The target is a DUF1934 domain-containing protein from Fusobacteriota, and the sequence used here may be just one domain of it. The site is mostly β-strand, with a few adjoining loops, and mixes aromatic and aliphatic side chains with charged ones.

Target sequence: MKLRVKTTDSFGENYDKTFEATKEESNVGIKYTYSDEHAKVRIFILKDKIQIIRDGDIRSNKLLKENQKTSFAYKASYMSRNFEIFTKSLTIVDKKISAVYSIFEEDEILNELTLDIIEL

Starting design, a 72-residue minibinder: KESFRDFVKEKAEKIAEEEGGEGELTEEEIEEFFEKATRLLTSDVPFEFSGNFEEDFREIYKKVLKKKKKKK

The two are predicted to dock like this:
């Protein structure tokens, strides 16, 4: 199936790509799996949260829960670091997921992102 | 405990030393490095980098080095 992934950030970058993805449905949620140029990506869509796992030379795990402070784990060959996420909005409706969230460390905002995931 | 900014600065200086540069980066060069590194680590997708962390950091340094040569 086709999955469109759109992101923006506070540095003025935009990303809009469509991937050939695998969709797995269960009583607990939806799992999308695709690969980009650098990593295998797994997106878990649950009732009230989203988990995004990137597995490549850089490994990352983002958890998004609306109006909550959650973890962002980041691991690369020569560093490992945990950041915090606050999700301002999270909408899971039909075949579209939309999120607005910030990533920070000890109250310093590092990035502010939008994410749209659209099943085509 | 090392802040993310101090961590990035340390990495930039180490790469500069390894690449045989004149050593010290200006505050502008460090800030540019910090912005690019922050995008790399916090983006859902790599925008302009390979996804190999060490290779991407060296690519960031090369861009900063180009500006340093221009300043001279």
């Amino acid at each position: 199936m086709k999955l469109r992934v759109k992101t923006t950030d506070s540095f003025g970058e935009n990303y809009d790509k469509t991937f050939e993805a695998t969709k797995e449905e269960s009583n607990v949620g939806i799992k999308y799996t695709y690969s980009d140029e650098h990593a295998k990506v797994r997106i878990f869509i649950l009732k009230d949260k989203i988990q995004i796992i990137r597995d490549g030379d850089i490994r990352s795990n983002k958890l998004l829960k609306e109006n909550q402070k959650t973890s962002f784990a980041y691991k690369a060959s020569y560093m490992s670091r945990n950041f915090e996420i606050f999700t301002k909005s999270l909408t899971i409706v039909d075949k579209k997921i939309s999120a607005v969230y910030s990533i920070f460390e000890e109250d310093e905002i590092l990035n502010e992102l939008t994410l749209d995931i659209i099943e085509l | 405990k090392e802040s993310f900014r101090d961590f990035v600065k340390e990495k930039a200086e180490k790469i500069a030393e390894e690449e045989g540069g004149e050593g010290e980066l200006t505050e502008e060069e460090i800030e540019e490095f910090f912005e690019k590194a922050t995008r790399l680590l916090t983006s859902d997708v790599p925008f302009e980098f390979s996804g190999n962390f060490e290779e991407d950091f060296r690519e960031i340094y090369k861009k900063v080095l180009k500006k340093k040569k221009k300043k001279k």

The binder meets the site through its first two helices, the long loop after them and the start of its third helix. Each round mutates the best design so far, called the template, and is compared with it. All structures and binding changes come from a model's predictions, not from measurements.

What do T38V and L41I do in the binder's second helix? Predicted affinity increases, and the pair enters the template. V38 keeps threonine's contacts with target F11 and L110, while I41 adds target F72 and F83 to the Y74 and M79 that leucine touched. Losing a hydroxyl and reshaping a side chain plausibly both suit this greasy surface, though their shares can't be separated.

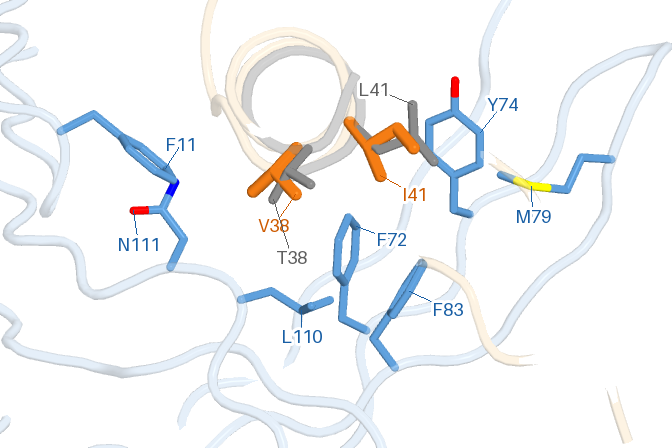
L41I and T38V near target F11, F72, Y74, M79, F83 and L110, with old side chains gray, new ones orange and target residues blue. Throughout, dashed lines are the polar contacts of just the one model drawn; some don't hold up in repeat predictions, and the text doesn't count them.

How does E35Q fare in the same helix? Predicted binding is essentially unchanged, so E35 stays. Glutamate and glutamine both rest against target F11, a contact that seems not to need the charge.

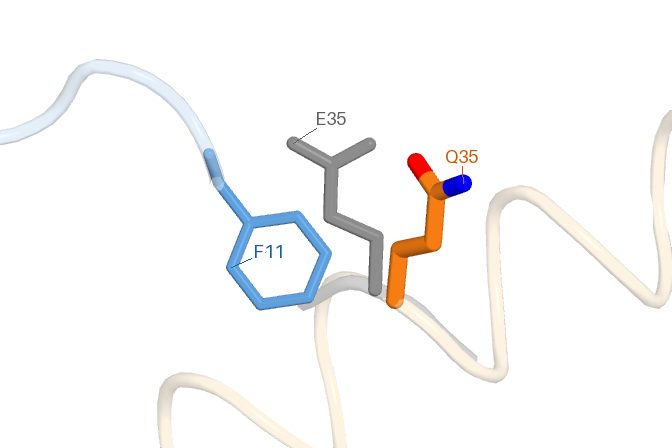
E35Q beside target F11.

What about R5N, I41Y, V45Y and S50N together? The calculation disfavors them. The template has binder R5 in a salt bridge with target E108, I41 in the aromatic cluster, V45 against target Y15 and S50 hydrogen-bonded through the backbone to target H38. The variant can't be placed reliably on the target, so its contacts offer no explanation.

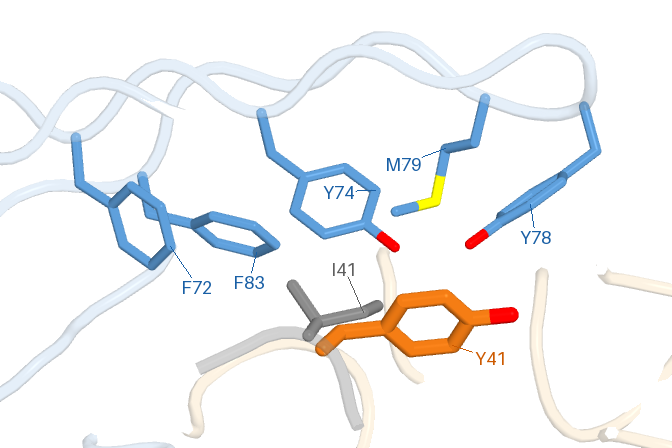
I41Y with target F72, Y74, Y78, M79 and F83.

What happens with T42S, near the end of the second helix? Computed binding holds about level, and T42 is kept. Serine preserves the backbone hydrogen bond to target K62 and the hydrogen bond to target N111, but no longer reaches target I103. Threonine's extra methyl apparently adds little.

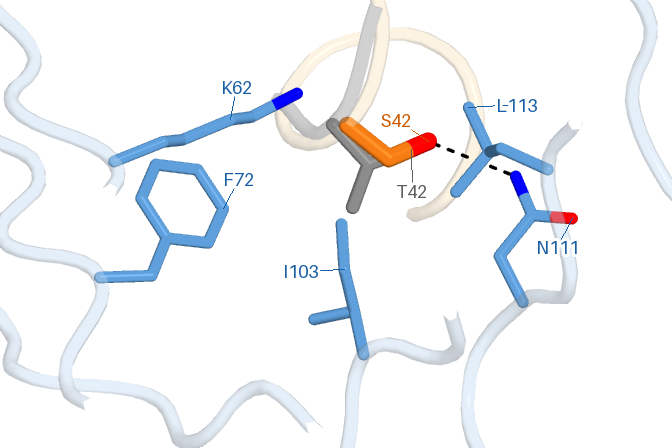
T42S among target K62, F72, I103, N111 and L113.

How does the set R5N, F7M, S50N and G51I perform? Predicted binding is reduced. Besides changing R5 and S50, it replaces binder F7, which lies against target M79, and a loop glycine that only grazes target D57 and I58. Again no trustworthy pose emerges. R5N and S50N appear in both such variants, which makes them suspects without proving either responsible.

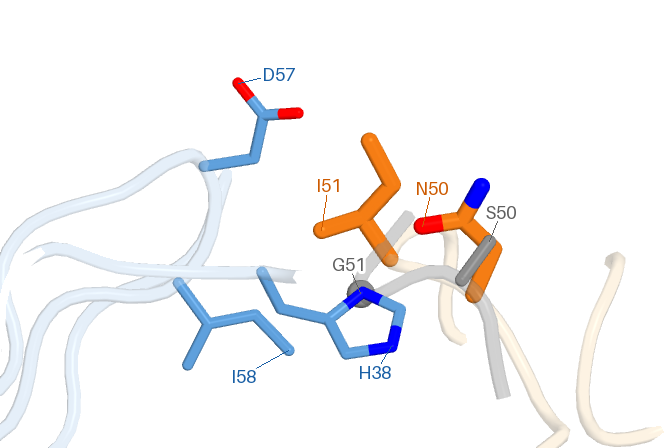
G51I and S50N near target H38, D57 and I58.

What comes of R39M with D44W? Predicted affinity barely moves, and the template stands. M39 still touches target F11 and E13 but loses arginine's salt bridge to E13. In the loop, W44 trades aspartate's bonds to target R54, K62 and Y101 for nonpolar contact with target V5, T7, I43, I52 and L115, and binder F49 loses its backbone bond to target H38. The new packing may roughly offset the lost polar interactions.

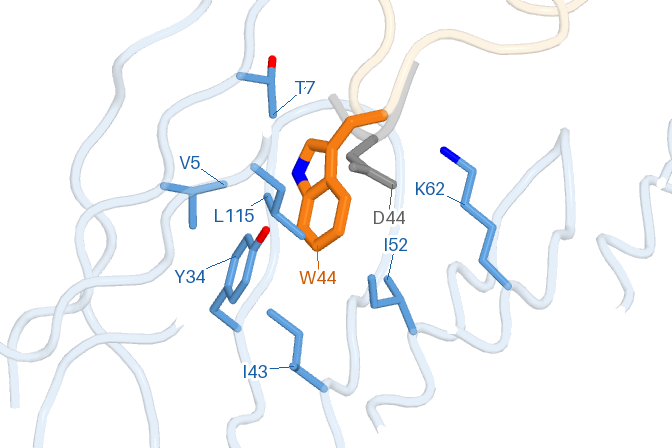
D44W with target V5, T7, I43, I52, K62 and L115.

What is the effect of R5S plus E35D? Computed binding goes down. In the first helix, S5 makes a hydrogen bond to target E108 where arginine made a salt bridge, while D35 still touches target F11. The lost charge pair is the likelier cause, though the shorter acid could contribute.

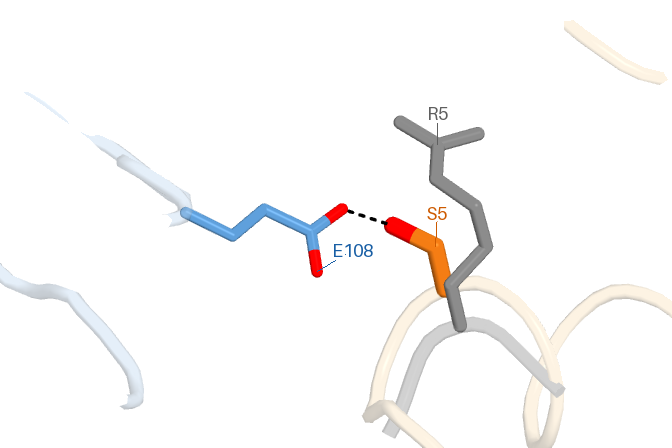
R5S beside target E108.

And F4W, at the start of the first helix? It is predicted to weaken binding. Phenylalanine sits against target M79, R81 and F83, with a backbone hydrogen bond to target E105. Tryptophan keeps R81 and touches target L110 but loses the rest, suggesting that the larger ring doesn't fit the same niche.

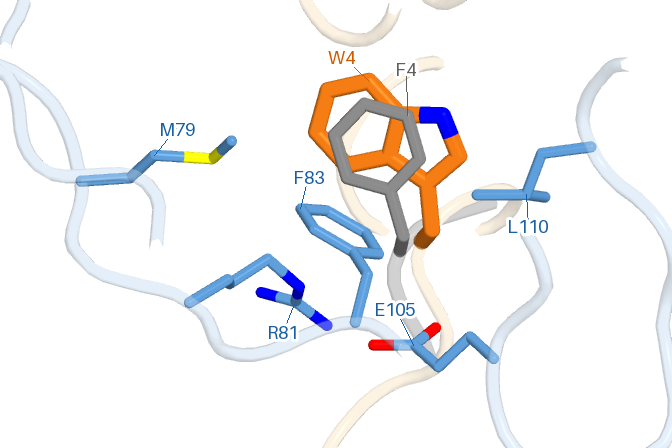
F4W among target M79, R81, F83, E105 and L110.

Where do S3Y and F53L lead? Predicted binding is improved, and both are carried forward. Near the N-terminus, Y3 swaps a backbone bond to target R81 for contact with target E106. In the third helix, F53 lay only against target Y78, whereas L53 also reaches Y74, A76 and M79, and binder K11 and E54 now meet Y78 too. The smaller, more flexible leucine seems to let the helix settle in.

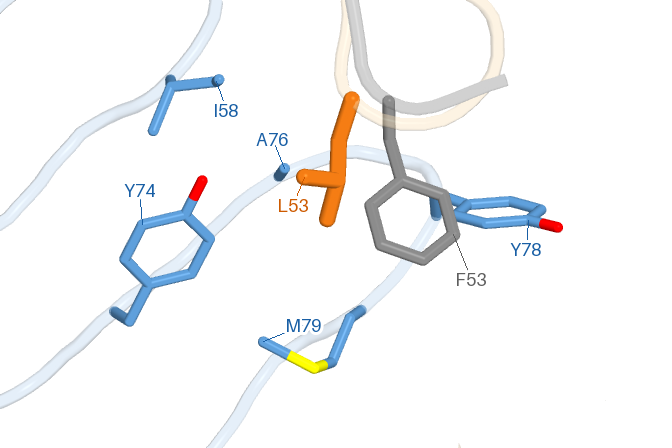
F53L with target I58, Y74, A76, Y78 and M79.

What does Y3S do alongside E54K? Predicted affinity stays about the same, so neither is adopted. S3 gives up the contact with target E106 and merely brushes R81 and E105, while K54 lies against target Y78 as glutamate did. Since the tyrosine can go at no evident cost, L53 probably drove the previous round's gain.

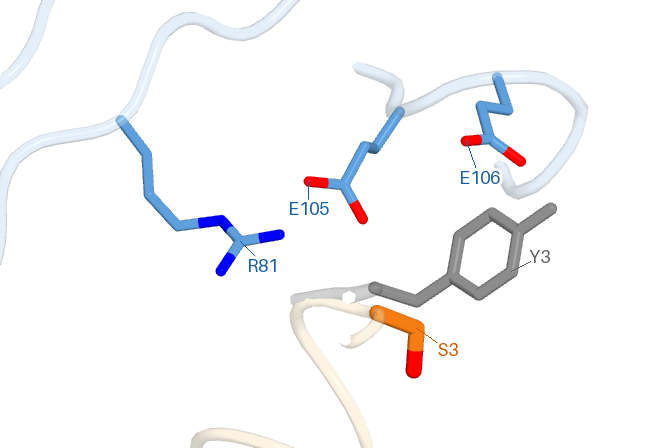
Y3S near target R81, E105 and E106.

How does R39S fare alone? The calculation favors it, and it joins the template. Arginine lay across target D9, F11 and E13, with a salt bridge to E13, whereas serine simply hydrogen-bonds to D9. In the binder's loop, V45 gains target V5 and F47 gains target Y15, while Y3 slips away from target E106. A short polar side chain may allow closer seating, which the long methionine tried earlier would not.

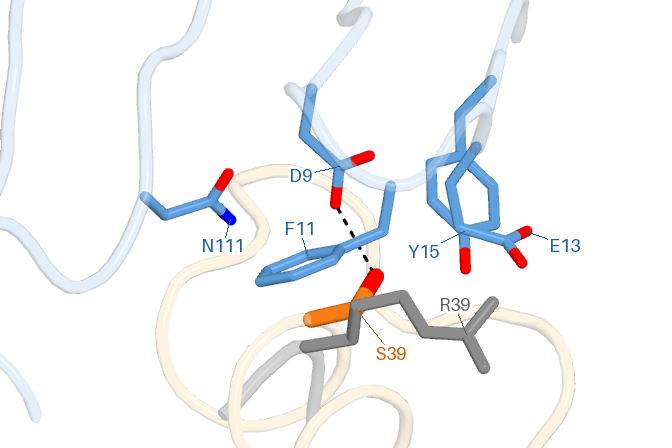
R39S with target D9, F11, E13, Y15 and N111.

What follows from E35R and L53E? Predicted affinity decreases. R35 maintains the contact with target F11, but E53 leaves leucine's place among target Y74, A76, Y78 and M79 and only skims I58 and A76. Binder K11 and E54 lose target Y78, and T42 loses its packing against target N111. A charge in that nonpolar patch is the probable problem.

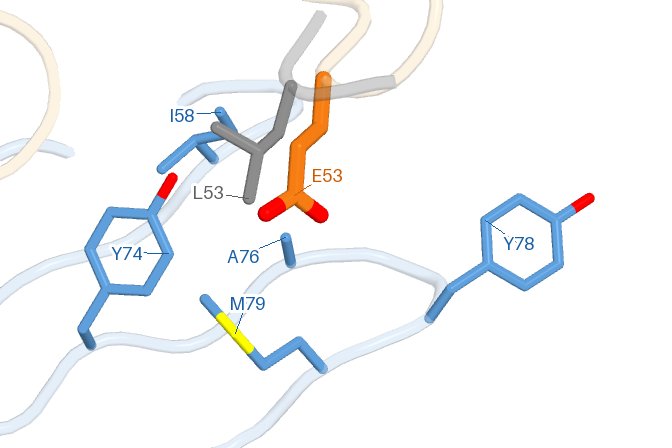
L53E with target I58, Y74, A76, Y78 and M79.

What about E2K, E35A, I41Y and L53W? Computed binding goes down sharply. K2 keeps the backbone bond to target R81, A35 still touches target F11, and Y41 meets target Y74 and M79 as isoleucine did. W53, however, retains only target Y78. Binder K11, T42 and S50 lose interactions too, although binder K36 gains a salt bridge to target E13. Crowding by the larger rings is plausible, but no mutation is isolated.

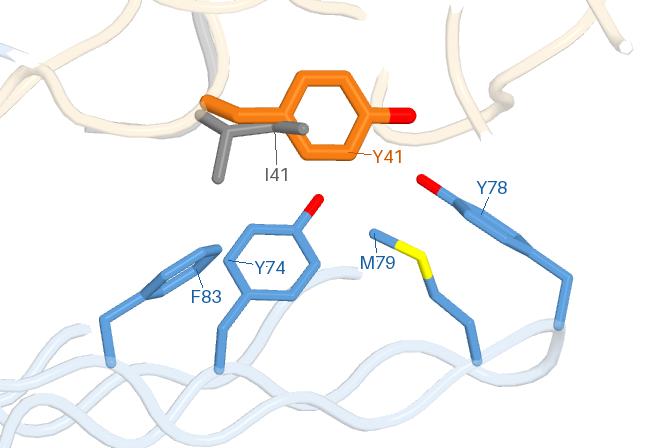
I41Y with target Y74, Y78, M79 and F83.

How do Y3S, F49S, S50T and E54K work together? They are predicted to strengthen binding, and all enter the template. Position 3 remains at the fringe, K54 stays against target Y78, and loop residues 49 and 50 keep their backbone bonds to target H38. Nearby, binder V45 gains target T7 and F47 gains target K17, while T42 loses packing against target N111. Y3S and E54K were neutral on an earlier template, so the loop mutations may be responsible, perhaps by shifting how the loop lies.

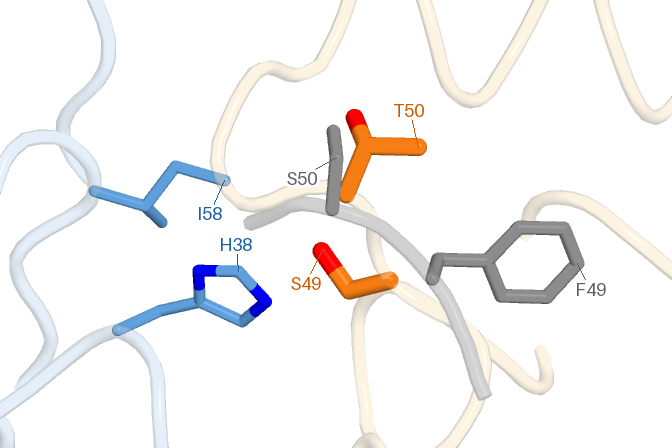
F49S and S50T near target H38 and I58.

What results from R5G, F47W, N52A and K54R? Predicted binding is greatly reduced. G5 abandons the salt bridge to target E108, W47 shifts from target Y15 and K17 to E13 and Y15, A52 loses a marginal contact with target I58, and R54 stays against target Y78. Elsewhere, binder I41, S43 and D44 gain interactions, while V38, T42 and D44 lose others. Removing R5 fits the earlier losses, and glycine may also loosen the helix, but the blame can't be assigned.

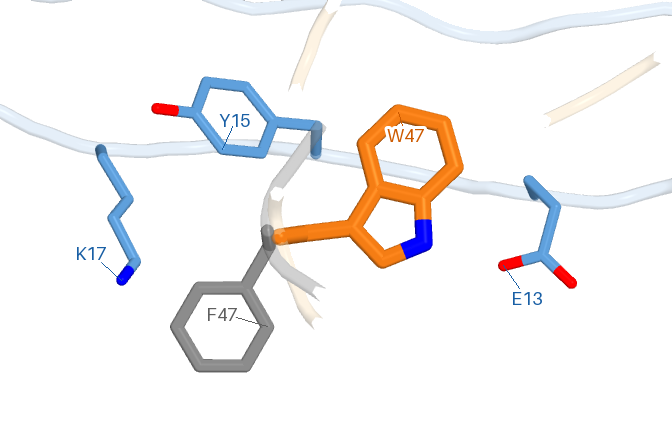
F47W with target E13, Y15 and K17.

What does E35Q do on this template? Predicted binding is again about unchanged, and E35 remains. Either side chain leans on target F11, as before.

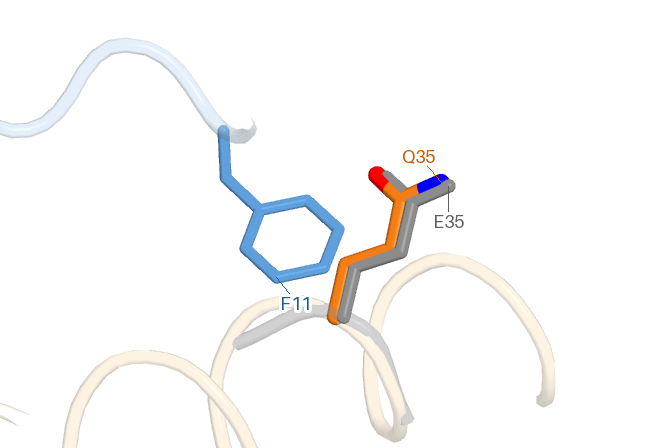
E35Q next to target F11.

The best design is the one made with Y3S, F49S, S50T and E54K. Relative to the start it carries T38V, S49 and T50 from F49S and S50T, R39S, L41I, F53L and E54K, with position 3 back to serine. Its predicted binding is far better, and its interface is modelled with confidence.

Final design: KESFRDFVKEKAEKIAEEEGGEGELTEEEIEEFFEKAVSLITSDVPFESTGNLKEDFREIYKKVLKKKKKKK

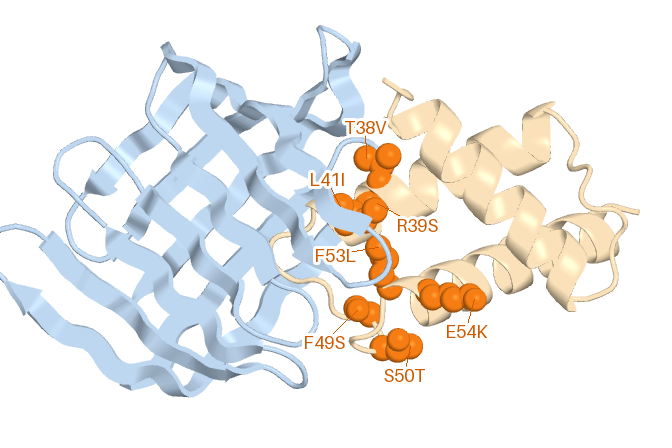
The final complex, with the target pale blue, the binder pale orange and the side chains that differ from the start as orange spheres.

The predictions favor moderately sized nonpolar side chains against the target's hydrophobic surface: phenylalanine at binder position 4 against M79, R81 and F83, valine at 38 against F11 and L110, isoleucine at 41 against Y74 and M79, and leucine at 53 against Y74, A76, Y78 and M79. Binder V45 and F47 extend the packing onto target Y15 and K17.

Among polar contacts, they favor serine at binder position 39 for target D9 and appear to favor arginine at 5 for target E108, though R5 is never changed alone. Threonine or serine at 42 can bond to target N111, and binder D44 pairs with target K62 and Y101 but may be replaceable. Serine at 49 and threonine at 50 fit the loop whose backbone holds target H38, and position 35 accepts glutamate or glutamine.

The calculation argues against tryptophan at binder position 4. On less direct evidence from combined mutations, it also argues against tyrosine at 41, tryptophan at 47, a large ring or an acid at 53, and giving up R5.